# Mutating a nanobody against a Fischerella thermalis tetratricopeptide repeat protein

The target is a tetratricopeptide repeat protein from Fischerella thermalis: MNRGIAYYRQGKYDLAIADYNQTLSINSKSVDAYINRGIAYRRQGKYKLAIADYHRAISFTNTTCHTAFYQNKSDHT

The starting nanobody, numbered sequentially along its chain, is: EVQLVESGGGLVQPGGSLRLSCAASGRTFSIFIMGWFRQAPGQEREFVALIDLDTGVTDYSDSAKGRFTISRDNAKNTVYLQMNSLKPEDTGVYFCAALTYGPNRPMYWGQGTQVTVSS

A model of the two together, with the target as the first chain:
């Protein structure tokens, strides 16, 4: 993933996406990789692919930074 | 920080319509994606719709296509979900979500609004 970020900063979006794809082959629920790939797709004008990646990232972020309800418990930690 | 507040939920008969609102406040300049997810009792949270706030590009779940429309009012930092032709299987808590640029909190969730479609 770090190499993909460097490619993105150079404007080499195809190479960035290839590295993000490799990250996702190892961890198919990597929120950071989906967000980064979506942002790269968006810079390529591939807006439908970008929004699909954002959808996946949001779906997997449930456990760390979200404030969603719990049936019988509050998450206040 | 960003806060999201949903409204517009309620009880409706099958075939009816509801319009949900999600108002964002706080550091809203960093939000670039907003959308809706829902959760029925005993089920996992399910994607409904997303919108890119800059381009207006949308994405919908299969169950939402043709019945639900997501829209935005950027001046009010608000997105809407127009739900038509509601069915009992649409019953659940509808959560607003926002994806932001930023190192600390890339996304936020609202507390949810209940939608009940009673046959």
């Amino acid at each position: 993933m770090n190499r993909g970020i460097a490619y993105y900063r150079q404007g080499k979006y195809d190479l960035a996406i290839a590295d993000y794809n490799q990250t996702l082959s190892i961890n198919s629920k990597s929120v950071d990789a989906y967000i980064n790939r979506g942002i790269a797709y968006r810079r390529q004008g591939k807006y439908k692919l970008a929004i699909a990646d954002y959808h996946r990232a949001i779906s997997f972020t449930n456990t760390t930074c979200h404030t969603a309800f719990y049936q019988n418990k509050s998450d206040h930690t | 920080e960003v806060q999201l507040v949903e409204s517009g939920g309620g009880l409706v008969q099958p075939g009816g319509s509801l319009r949900l609102s999600c108002a964002a406040s706080g550091r809203t300049f960093s939000i670039f994606i907003m959308g809706w997810f829902r959760q029925a009792p005993g089920q996992e949270r399910e994607f409904v719709a997303l919108i890119d706030l800059d381009t207006g590009v949308t994405d919908y779940s299969d169950s939402a296509k043709g019945r639900f429309t997501i829209s935005r009012d950027n001046a009010k930092n608000t997105v809407y979900l127009q739900m038509n032709s509601l069915k009992p299987e649409d019953t659940g808590v509808y959560f607003c979500a926002a994806l932001t640029y930023g190192p600390n909190r890339p996304m936020y969730w609202g507390q949810g609004t209940q939608v009940t479609v009673s046959s």

All structures and effects on binding described here are computed, and only experiments could confirm them.

## I33->L + L99->R

The nanobody's I33, in CDR1, rests on target Y54, while L99 in CDR3 lies against target I35 and Y54. Together the mutations are expected to reduce affinity sharply. No reliable pose emerges, but arginine is the likelier culprit, since it puts a charge against a hydrophobic surface.

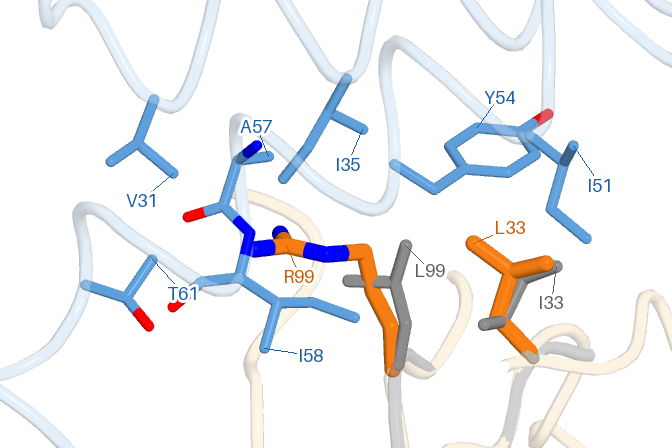
L99->R and I33->L laid onto the earlier pose near target I35, Y54 and I58, with old side chains gray, new ones orange and target residues blue. Dashes in these pictures mark polar contacts in a single prediction; the discussion ignores those that don't recur across predictions.

## L50->G + D59->A

In CDR2, L50 reaches target I51, Y54, H55 and I58, and D59 leans on target I51. Predicted affinity is lower, and the binding geometry becomes uncertain. Glycine probably leaves a hollow in the middle of the interface, though shortening D59 may also matter.

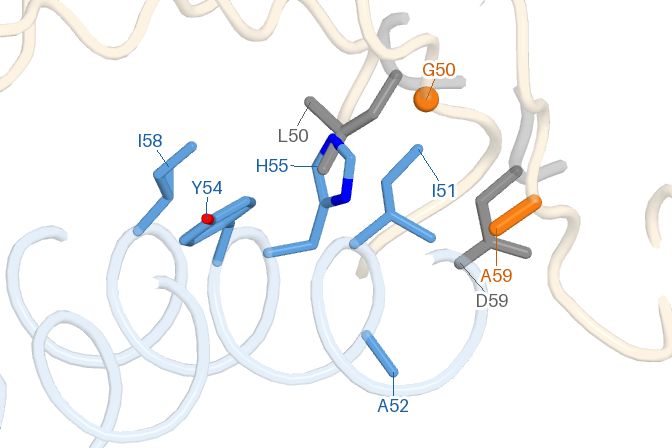
L50->G and D59->A beside target I51, Y54, H55 and I58.

## I51->L + D52->P

The nanobody's own I51 only grazes the target's I51, but its neighbor D52 forms a salt bridge with target R42. This pair is predicted to be very harmful, and the model cannot place the nanobody with confidence. Proline removes the charge and restricts the backbone, so CDR2 may be distorted.

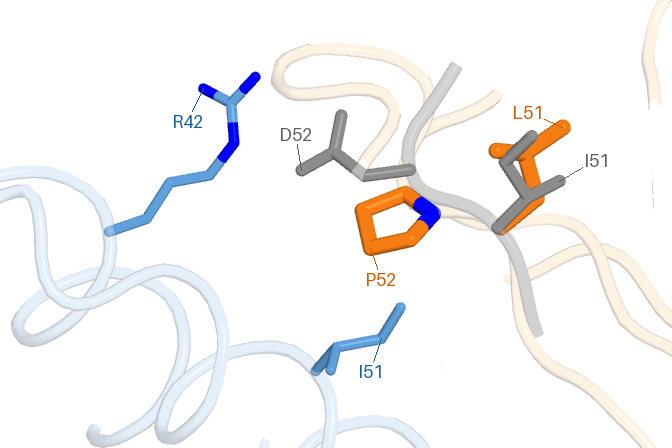
D52->P and I51->L laid onto the earlier pose near target R42 and I51.

## I33->V + V57->T

I33 contacts target Y54, and V57 in CDR2 lies against target Y47 and K48. The design is expected to enhance affinity and becomes the current lead.

In a shifted pose, V33 keeps Y54, while T57 holds Y47 and trades K48 for target I51. The nanobody's T55 also gains target R42, and its P106 gains target I35. The smaller valine may let the surfaces settle together, and threonine adds polarity without changing shape much, but their contributions cannot be separated.

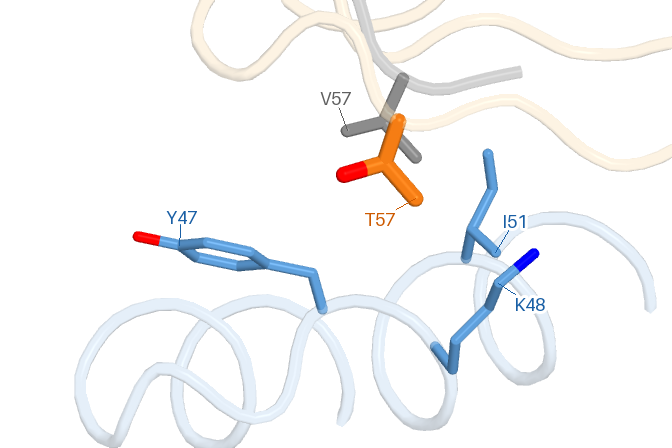
V57->T with target Y47, K48 and I51.

## D59->N + L99->N

In the current lead, D59 touches target I51 and L99 sits on target Y54 and I58. With asparagine at both positions, predicted affinity is far lower, and no dependable pose is found. Like arginine earlier, a polar amide at 99 seems ill suited to this greasy patch, although the lost charge at 59 could contribute.

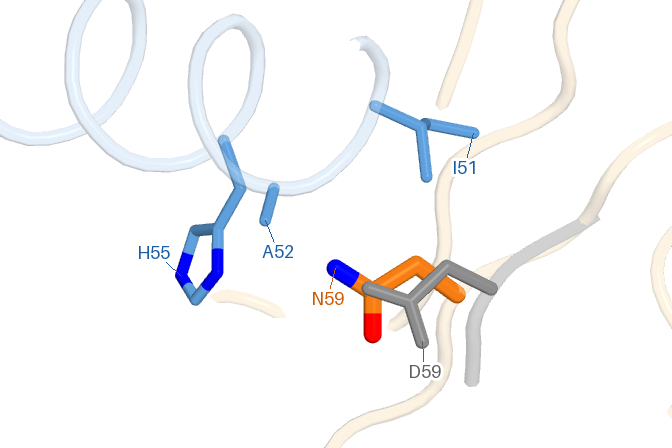
D59->N near target I51, A52 and H55.

## F32->M + T55->G

The CDR1 ring of F32 spans target I39 and Y54, and T55 in CDR2 meets target R42 and Y47. These mutations are expected to hurt.

The pose moves, M32 keeps only I39, and G55 makes no lasting contact. The nanobody's L50 also loses target Y54, and its Y101 loses target I39. Giving up a ring and a whole side chain plausibly loosens the packing beyond the mutated sites.

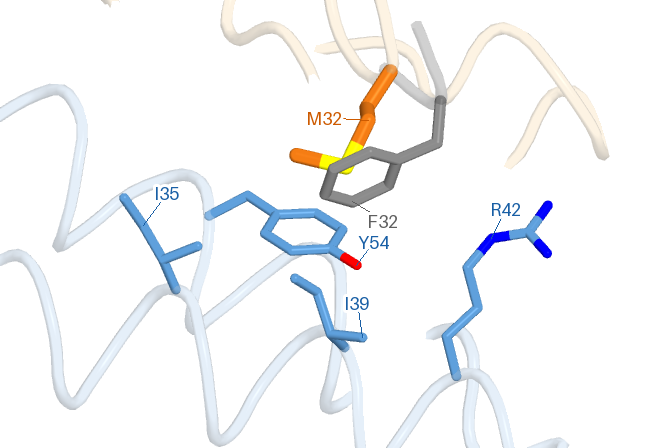
F32->M among target I35, I39, R42 and Y54.

## T55->L + A97->L

T55 lies against target R42 and Y47, while A97, at the base of CDR3, just brushes target I58. Placing leucine at both is predicted to be harmful.

L55 keeps the same partners, L97 presses on I58, and the nanobody's M107 gains target A57. However, the pose shifts and L50 pulls away from target Y54, H55 and I58. The added bulk may prop the interface open at its center.

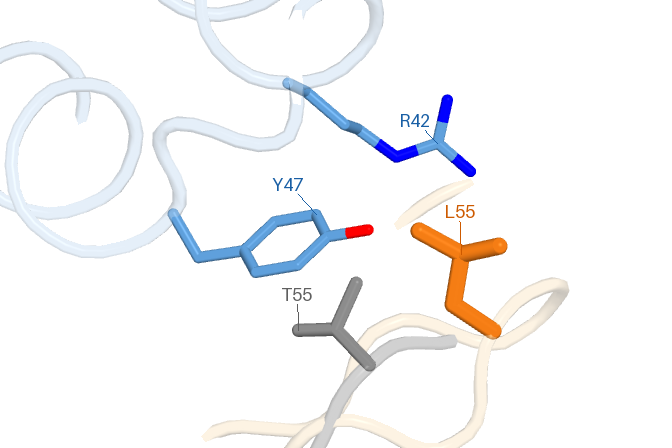
T55->L beside target R42 and Y47.

## L50->F + Y101->G

L50 nestles among target I51, Y54, H55 and I58. Y101, in CDR3, covers target I39 and hydrogen-bonds to target R42. Predicted affinity is much lower for this design, which has no convincing pose. Phenylalanine may be too large for the leucine's site, while glycine removes both of the tyrosine's interactions.

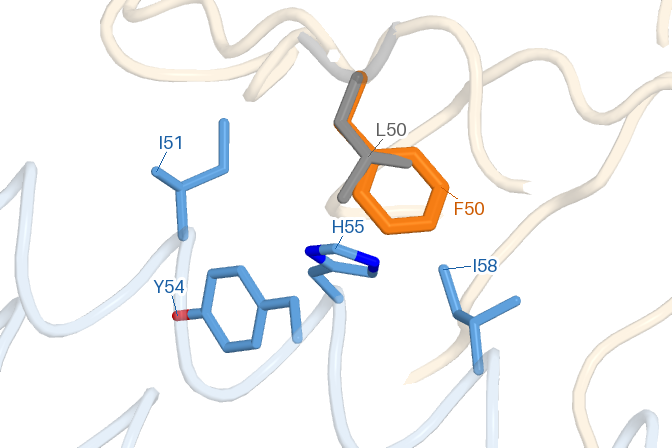
L50->F laid onto the earlier pose among target I51, Y54, H55 and I58.

## R105->A + M107->P

In CDR3, R105 only skims target Y70 and Q71, whereas M107 rests on target I58 and T61. The mutations are predicted to be harmless but bring no clear gain, so the current lead stays.

A105 has no stable partner, P107 retains I58 and T61, and neighboring P106 loses target I35. The compact proline ring appears able to stand in for methionine.

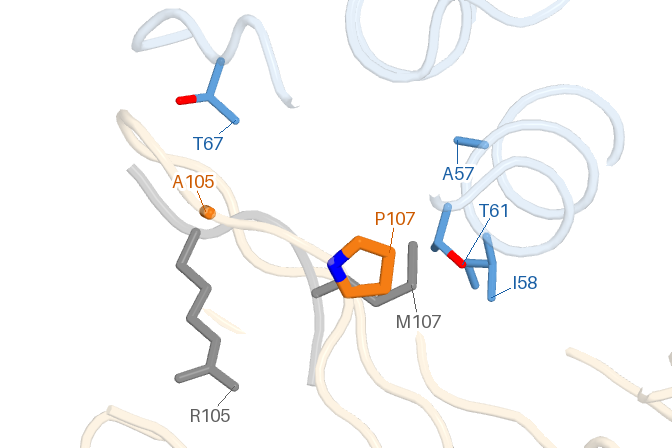
M107->P and R105->A near target A57, I58 and T61, with the old binder laid onto the new pose.

## D54->E + M107->P

D54 in CDR2 makes a salt bridge with target R42, and M107 contacts target I58 and T61. This combination is expected to help, and both mutations enter the current lead.

P107 again keeps methionine's partners. As the pose shifts, E54 lies against R42 without a salt bridge, the nanobody's D52 loses its own bridge to R42, and P106 leaves target I35. Meanwhile R105 gains a hydrogen bond to target N36. The contacts do not readily explain the gain, but they suggest that these salt bridges are dispensable.

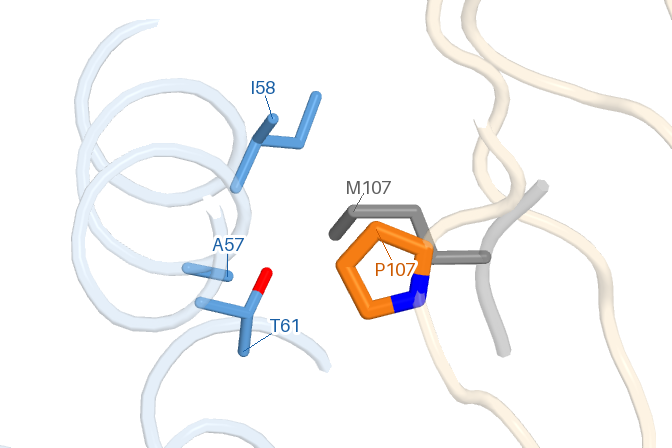
M107->P against target A57, I58 and T61.

## L50->S + T55->S

L50 contacts target I51, Y54, H55 and I58, and T55 contacts target R42 and Y47. The serines are expected to reduce affinity substantially.

S50 reaches only I51, and S55 only Y47. The salt bridge from the nanobody's D52 to R42 returns but evidently cannot compensate. With glycine, phenylalanine and serine all appearing in poorer designs, position 50 seems to need a hydrophobic side chain of about leucine's size.

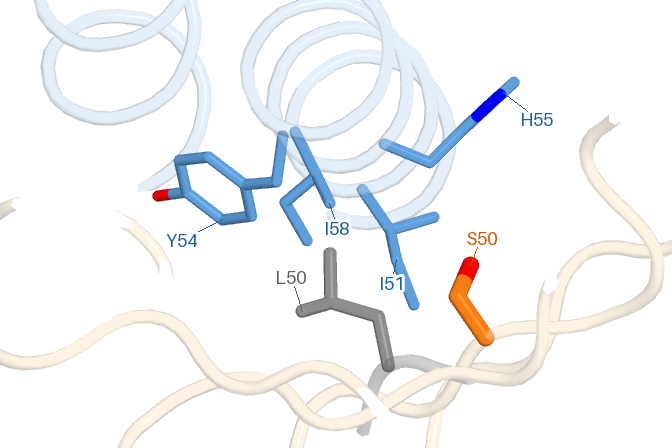
L50->S facing target I51, Y54, H55 and I58.

## T58->I + L99->I

T58 in CDR2 has a backbone hydrogen bond to target K48, and L99 lies on target I35, Y54 and I58. Predicted affinity is higher, making this design the current lead.

The nanobody's I58 loses that bond and only grazes target I51, and R105 loses its bond to target N36. I99 keeps all of leucine's partners. Unlike arginine or asparagine, isoleucine preserves the hydrophobic character here, and its branching may fit better, though the contacts do not show which mutation is responsible.

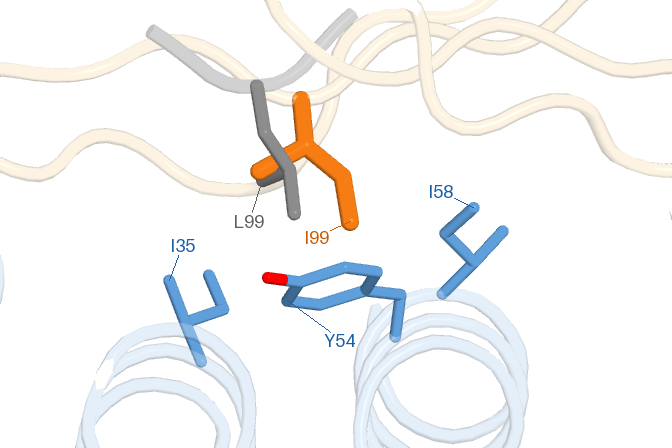
L99->I with target I35, Y54 and I58.

## G102->V + P107->S

G102 in CDR3 has no persistent target contact, while P107 now sits against target V31, I58 and T61. The pair is expected to hurt.

In the altered pose, V102 brushes target Y70, and L50 picks up target I58. S107 hydrogen-bonds to T61 but gives up V31 and I58. That bond is probably poor payment for the nonpolar contact that proline or methionine provides, and valine may also constrain the loop.

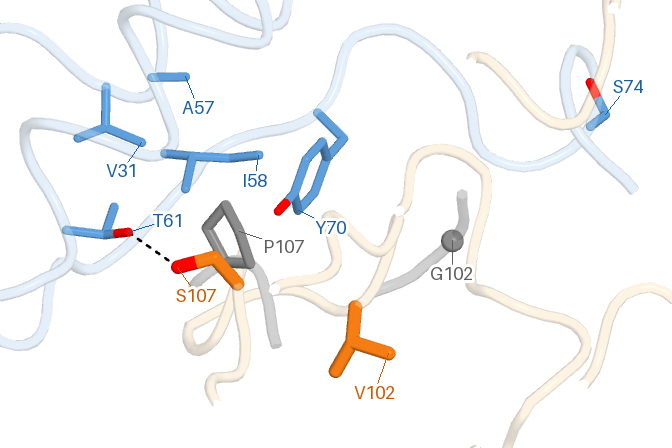
P107->S and G102->V near target V31, I58, T61 and Y70.

## T55->P + Y101->H

T55 touches target R42 and Y47, and Y101 rests on target I39 while hydrogen-bonding to R42. These mutations are expected to reduce affinity.

P55 keeps only Y47, and H101 has no consistent contact. Both positions thus let go of R42, and histidine is probably too short to do the tyrosine's job.

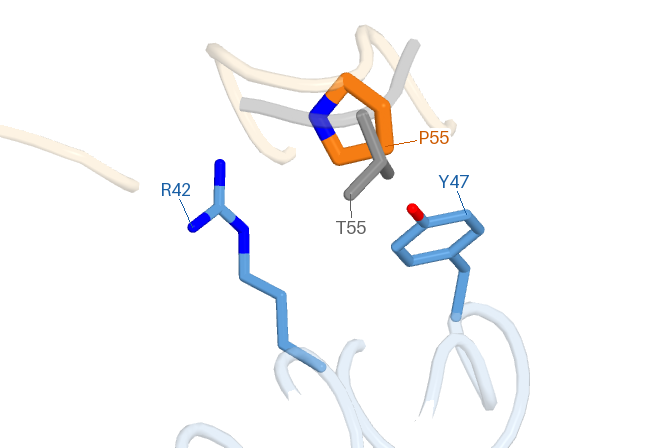
T55->P next to target R42 and Y47.

## F32->I + Y101->F

F32 lies across target I39 and Y54, and Y101 shares I39 while bonding to target R42. The design is predicted to be strongly harmful to binding.

The pose shifts, and I32 keeps its partners and adds R42. The nanobody's D52 and E54 form salt bridges with R42, and L50 gains target I58. Against this, F101 scarcely reaches I39 and T55 loses R42. The missing hydroxyl may have been holding the ring in place, but the contacts hardly account for so large a drop.

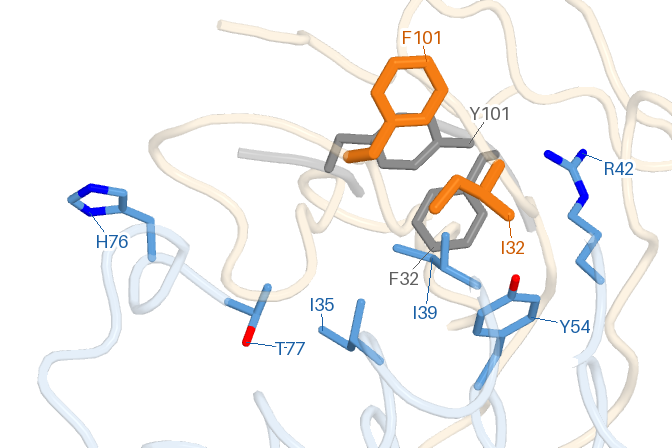
F32->I and Y101->F around target I35, I39, R42 and Y54.

## Y101->I + N104->K

Y101 engages target I39 and R42, while N104, also in CDR3, makes only glancing contact with target D32. Predicted affinity is lower.

The pose moves and L50 gains target I58, but neither new side chain finds a steady partner, despite lysine's potential to pair with D32. Hydrophobicity alone seems insufficient at 101, where tyrosine offers both reach and a hydroxyl.

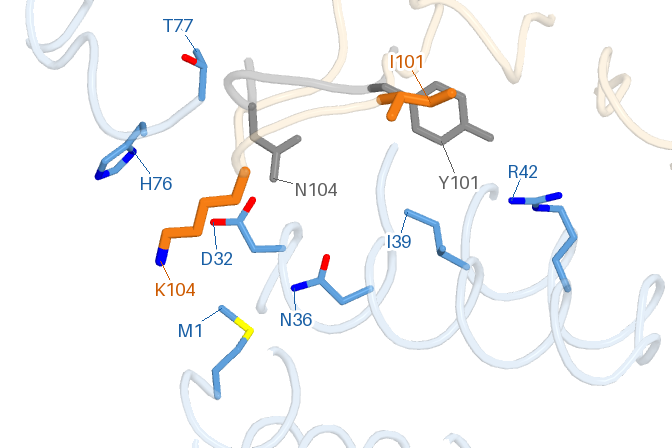
N104->K and Y101->I near target D32, N36, I39 and R42.

## The resulting design

The best design overall carries I33->V + D54->E + V57->T + T58->I + L99->I + M107->P. Its predicted affinity is far higher than the starting nanobody's, although the modelled interface is only moderately confident.

Its sequence is: EVQLVESGGGLVQPGGSLRLSCAASGRTFSIFVMGWFRQAPGQEREFVALIDLETGTIDYSDSAKGRFTISRDNAKNTVYLQMNSLKPEDTGVYFCAAITYGPNRPPYWGQGTQVTVSS

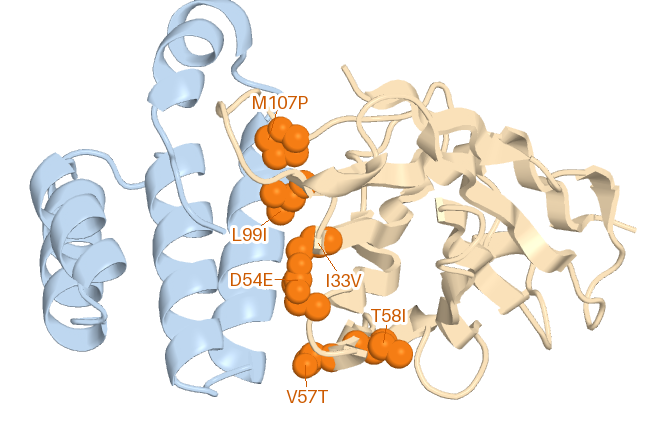
The whole complex, with the target pale blue, the nanobody pale orange and side chains that differ from the start as orange spheres.

## What this target wants from a binder

The predictions favor close nonpolar packing on the target's helical face around I35, I39, I51, Y54 and I58. On the nanobody, that means leucine at 50, a branched hydrophobic residue such as isoleucine at 99, and phenylalanine at 32 and valine at 33 against target Y54. Proline or methionine at 107 covers target I58 and T61. Framework F37, F47 and W109 add contact around target H55 and I58, though they were never varied.

Toward target R42, the predictions favor tyrosine at 101, which also covers target I39, and threonine at 55 and 57 beside target Y47. D59, against target I51, is best kept on present evidence. Salt bridges to R42 appear optional and do not rescue poorer packing.

The predictions disfavor polar or charged residues at 50 and 99, serine at 107, proline at 52, a large size change at 50, added bulk at 55 and 97 together, and every replacement tried for Y101. Because all mutations were made in pairs, each single-position preference remains an inference.